# Interface mutations in a minibinder against a Duganella DUF3597 domain-containing protein

Target, a DUF3597 domain-containing protein from Duganella: MQLTDVDVETILNDKAQHAGQPLNWRSSILDLLKLLDLDSSLQARKQLAQELHYSGDMENSASMNVWLHRQVMTKLAQNGGKVPADLRD

Starting minibinder, 68 residues: SEEELEELIEELEEAEEEAPEEDRPSIRALIRALKSGKFSRDSIDLIYLNFVIFKDSKAFRKWVKSFQ

The site on the target combined the N-terminal segment, including M1, L3 and V6, with nonpolar helical residues such as I11, L36, L48, V72 and L76. Its polar residues included D14, K15, Q47, E51, K75 and N79. All structures and binding outcomes described here were computed by a predictive model, and none was measured.

## Helices 3 and 4

The first design carried I53Q, in binder helix 3, and scored below the starting sequence, which remained the incumbent, or best design so far. Neither could be placed reliably on the target, so contacts offered no explanation.

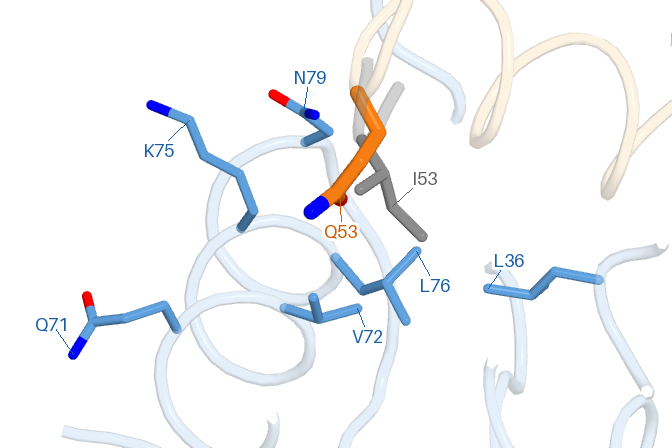
I53Q near target V72, K75 and L76, with the old side chain in gray, the new one in orange and target residues in blue. Throughout, dashed lines are the polar contacts of just the one model drawn; the discussion ignores those that don't recur across predictions.

D42R/A59M, in helices 3 and 4, far outperformed the start in silico and became the incumbent. The binder now adopted a well-defined position: R42 formed a salt bridge with target D14, and M59 lay against target L33, L38, A44 and L48. Both charge complementarity and a longer nonpolar side chain could have helped, but neither mutation was tested alone.

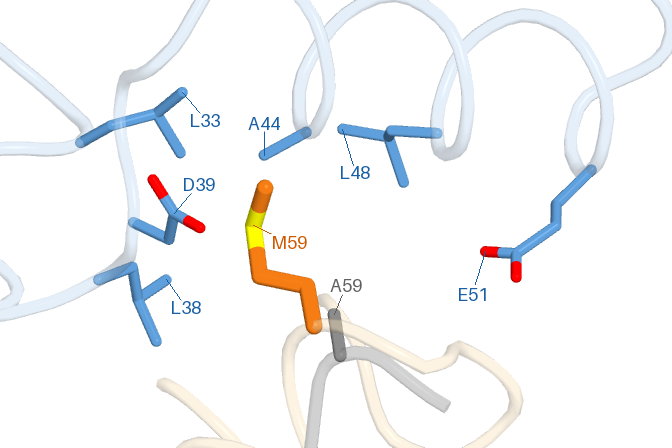
A59M among target L33, L38, A44 and L48.

With I53W, the modelled interaction got weaker. Isoleucine had contacted target V72, K75 and L76. Tryptophan kept these neighbours, reached target V8, L32 and L36, and added hydrogen bonds involving V72 and K75. The wider reach brought no benefit, perhaps because the rigid indole fitted this surface less comfortably.

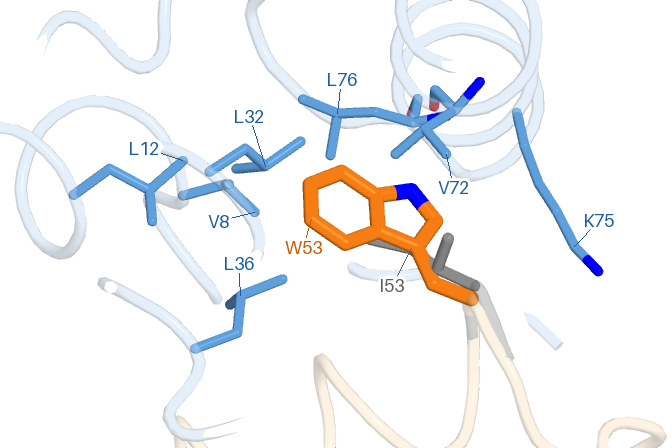
I53W with target V8, L32, L36, V72, K75 and L76.

Y48I, also in helix 3, had a positive predicted effect and was carried forward. Tyrosine had rested on target L3 and V6, whereas isoleucine met M1 and V6. Binder D45 moved from target I11 to V6, and the backbone of binder I53 gained a hydrogen bond to target K75. A smaller aliphatic residue may have let the helix settle more favorably.

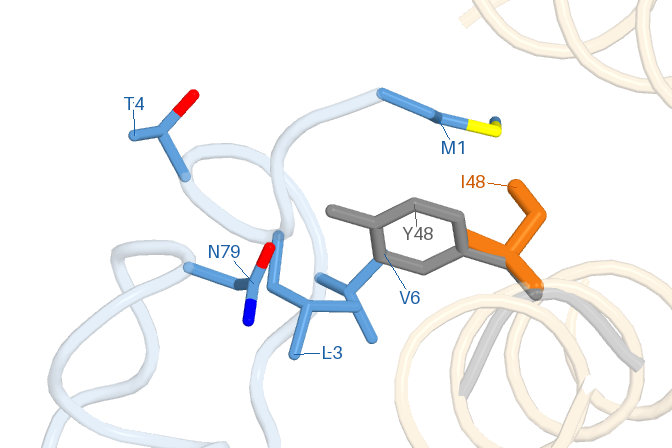
Y48I beside target M1, L3 and V6.

## Helix 1, the loop and the charged surfaces

The E4R/L49K design, altered in helices 1 and 3, scored far below the incumbent. Binder E4 had sat close to the like-charged target D5, and L49 against target L3, V8 and L36, but the mutant had no dependable placement. Burying a lysine charge among nonpolar residues was a plausible cause, although the two mutations were not separated.

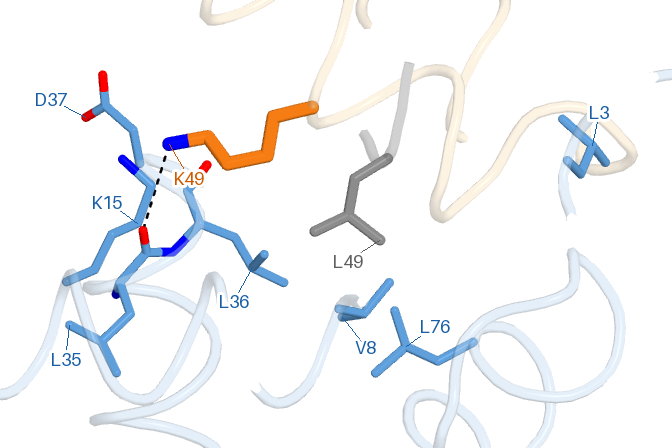
L49K with target L3, V8, L36 and L76.

K58Y, in the loop before helix 4, left predicted binding essentially unchanged and was not kept. The hydrogen bond to target E51 came from the binder backbone and survived the substitution. Tyrosine added a contact with target Q47, to no evident advantage.

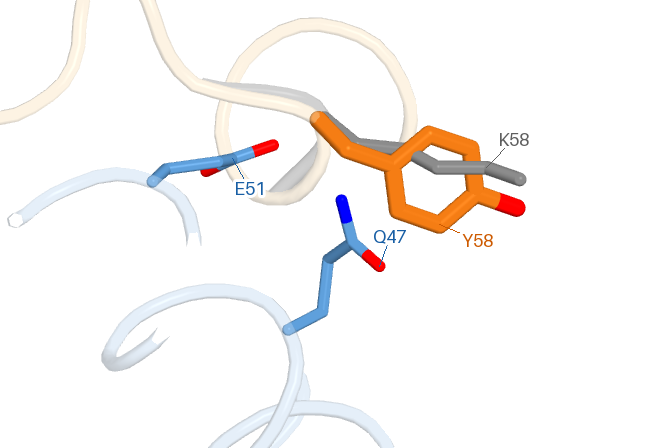
K58Y next to target Q47 and E51.

The charge reversal R42E scored level with the incumbent, so arginine stayed. Glutamate lost the salt bridge to target D14 and found no lasting partner. This suggested that the bridge contributed little, and pointed indirectly to A59M as the more useful half of the earlier pair.

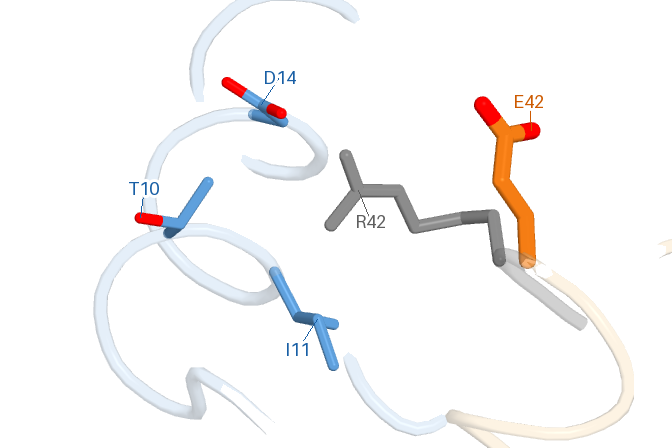
R42E near target T10, I11 and D14.

D45I, in helix 3, was predicted to bind more weakly. Aspartate had touched target V6, while isoleucine lay against I11. Binder I48 also traded target V6 for L3, and I53 gained contact with target V72 but lost its backbone hydrogen bond to K75. The branched nonpolar side chain may have disturbed the seating of the helix.

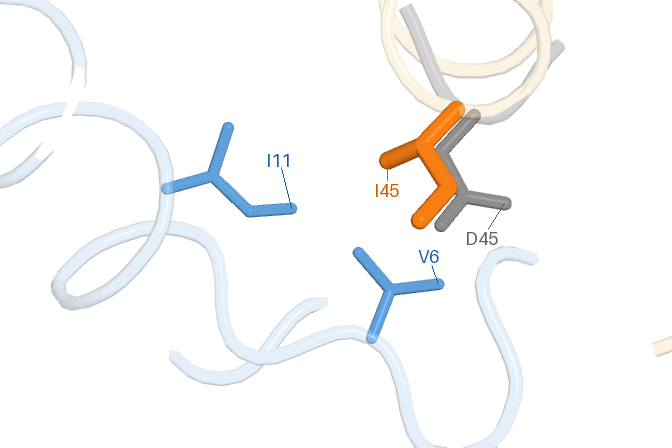
D45I with target V6 and I11.

Shortening side chains in helices 1 and 3 with E4A/N50A had a neutral predicted effect, and the incumbent stood. Position 4 no longer held an acid near target D5. Position 50 lost its hydrogen bond to the backbone of target L36 and only grazed L38. Either both side chains mattered little, or relief of repulsion offset the lost bond.

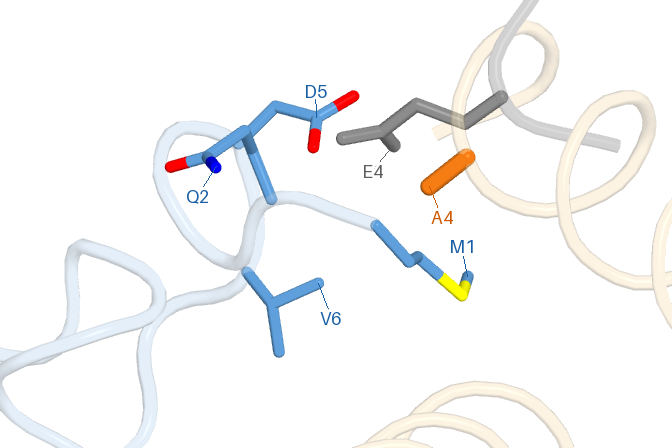
E4A near target M1, Q2, D5 and V6.

E11Y/S57R, in helix 1 and the loop before helix 4, underperformed severely in silico. Binder E11 had contacted target M1 and hydrogen-bonded to its backbone, while S57 had only brushed target L48 and E51. The mutant could not be positioned with confidence. Loss of the glutamate's bond or crowding by either larger residue could have been responsible.

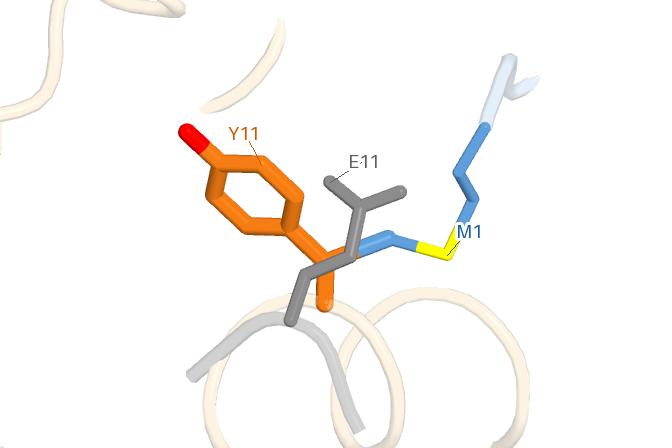
E11Y beside target M1.

The modelled interaction also got much weaker with L8V/K62Y, in helices 1 and 4. Valine kept the contact that leucine had made with target M1. Tyrosine still touched target D39 but could not reproduce the lysine's salt bridge. Helix 3 lost contacts too, including binder L49 with target V8 and binder N50 with target L38, so the cost could not be assigned to the bridge alone.

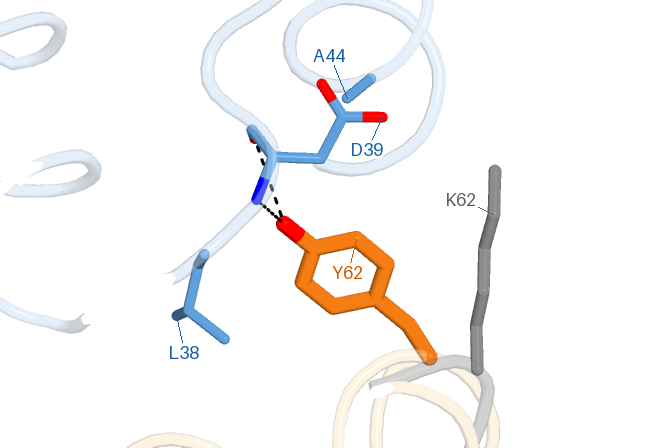
K62Y near target L38, D39 and A44, with the old binder superimposed on the new pose.

## Helix 3 and the target's N-terminal segment

V52M, in helix 3, was predicted to bind more tightly and became the incumbent. Valine had contacted target M1, L3 and N79. Methionine lay among target L3, V6, L76, N79 and G80, and its backbone hydrogen-bonded to N79. Its long, flexible side chain probably suited the space between the target's two terminal regions.

The binder also shifted: E7 and E11 gained contacts with target Q2, E4 moved away from target D5, and L8 left target M1. Some of the benefit may have come from this rearrangement.

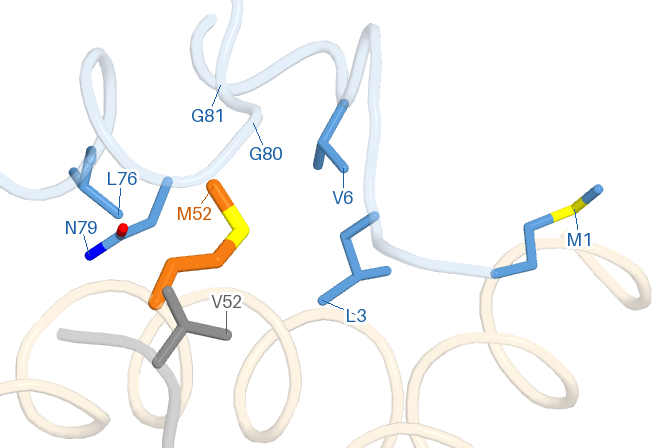
V52M among target L3, V6, L76, N79 and G80.

L46W, earlier in the same helix, had a strongly negative predicted effect. Leucine had leaned on target K15, and tryptophan extended further to L36 and D37, with a hydrogen bond to the L36 backbone. However, binder E7 and E11 lost target Q2, E11 lost its hydrogen bond to the backbone of target L3, and E4 returned to target D5. Accommodating the indole apparently undid the recent arrangement of helix 1.

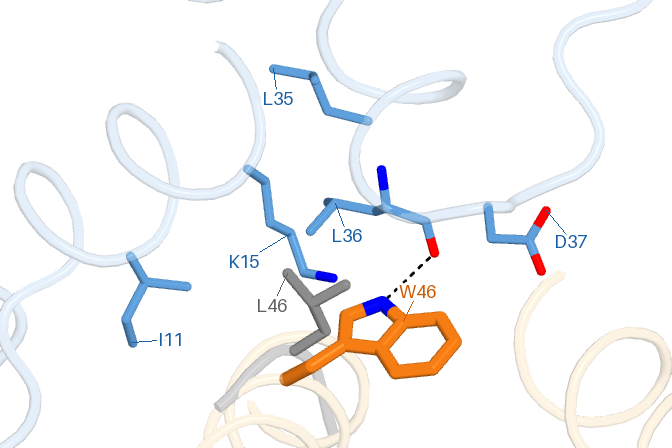
L46W with target K15, L36 and D37.

F51Y added only a hydroxyl group to helix 3, and the design scored far below the incumbent. Phenylalanine had rested against target L3, whereas tyrosine made no persistent target contact. Binder E7 also lost target M1 and Q2. A polar ring tip may have been hard to accommodate beside the target's N-terminal segment.

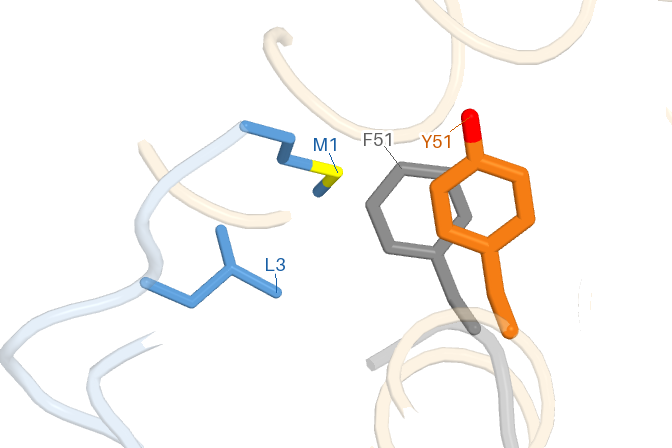
F51Y near target M1 and L3.

E11A/N50V was predicted to bind much more weakly. Alanine gave up the contact with target Q2 and the hydrogen bond to the L3 backbone, and only skimmed M1. Valine touched target L36 but could not hydrogen-bond to its backbone as asparagine had. The earlier tolerance of N50A cast suspicion on E11A, but that result came from another pair in another background, and valine could have carried its own cost.

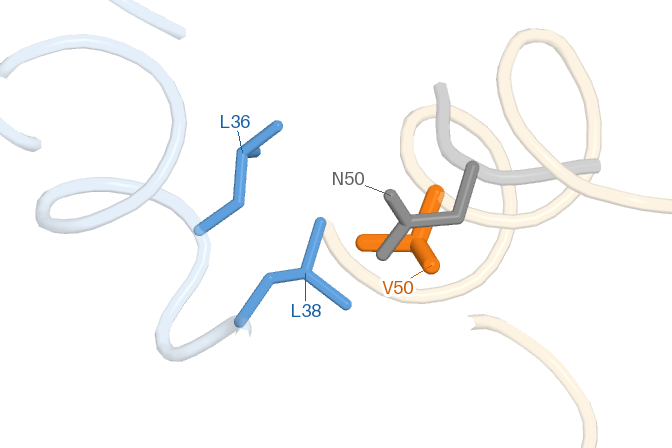
N50V beside target L36 and L38.

With D45V, the design underperformed by a wide margin in silico. Both residues touched target I11, so the local contact did not explain the result. Further away, binder E7 lost target M1, Q2 and L3. As with D45I, a β-branched nonpolar residue, less hydrophilic and bulkier near the backbone, may have altered how the binder sat.

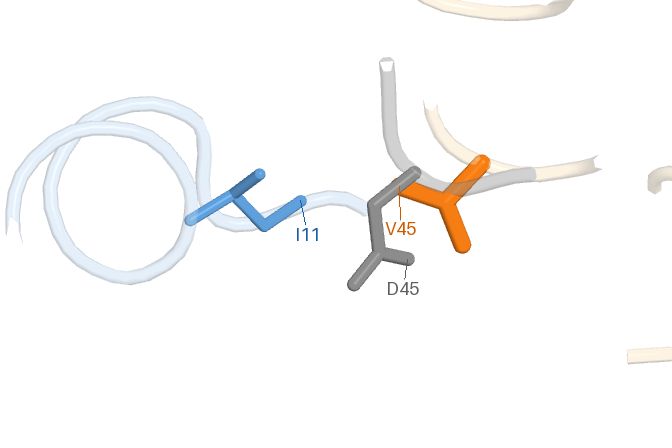
D45V next to target I11.

K55R, a charge-preserving mutation in helix 3, made the modelled interaction far weaker. Lysine had lain against target N79, but arginine held no steady contact, and binder K62 lost its hydrogen bond to target Q47. The broad guanidinium group may have fitted poorly, although these modest changes did not fully account for so large a drop.

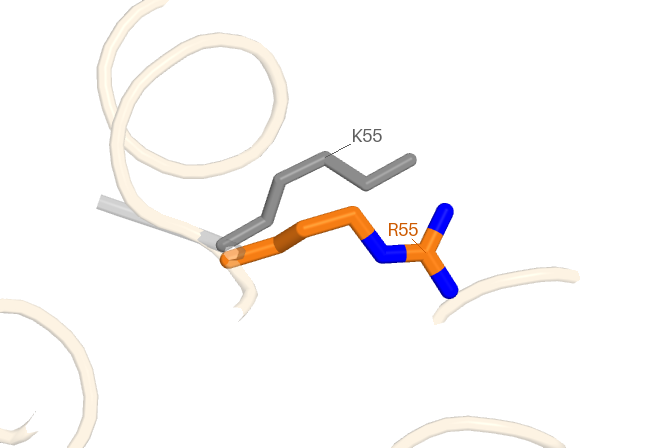
K55R, with the old binder superimposed on the new pose and no target residue near enough to be drawn.

## The complete interface

The best design overall carried D42R/Y48I/V52M/A59M. It scored far above the start and had a confidently predicted interface.

Final sequence: SEEELEELIEELEEAEEEAPEEDRPSIRALIRALKSGKFSRRSIDLIILNFMIFKDSKMFRKWVKSFQ

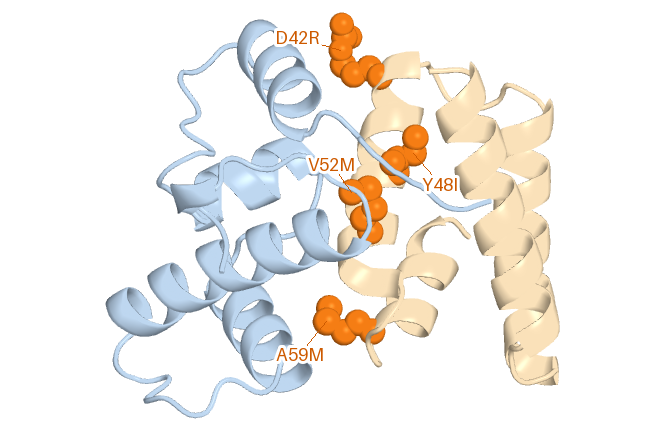
The final complex, with the target in pale blue, the binder in pale orange and side chains that differ from the start as orange spheres.

The predictions favored a largely aliphatic face on binder helix 3. I48 lay against target L3 and V6, L49 against target I11, L12, L36 and L76, and I53 against target V72 and L76. M52 spanned from target L3 to N79, while F51 supplied a nonpolar ring at target L3. On helix 4, M59 extended the interface to target L48 and E51. The clearest single gains came from a smaller side chain at position 48 and a longer, flexible one at 52.

Around this face, the predictions favored keeping binder D45, L46 and K55, along with the helix 1 glutamates E7 and E11 against the target's N-terminus. Support for E11, L49 and K62 came only from paired mutations. Position 42 accepted either charge, and position 58 accepted lysine or tyrosine. The substitutions to avoid were tryptophan at 46 or 53, β-branched nonpolar residues at 45, tyrosine at 51, arginine at 55, glutamine at 53 and, probably, a charge at 49. Extra contact at the mutated residue was a poor guide on its own, since several losses in predicted binding coincided with disturbances elsewhere in the interface.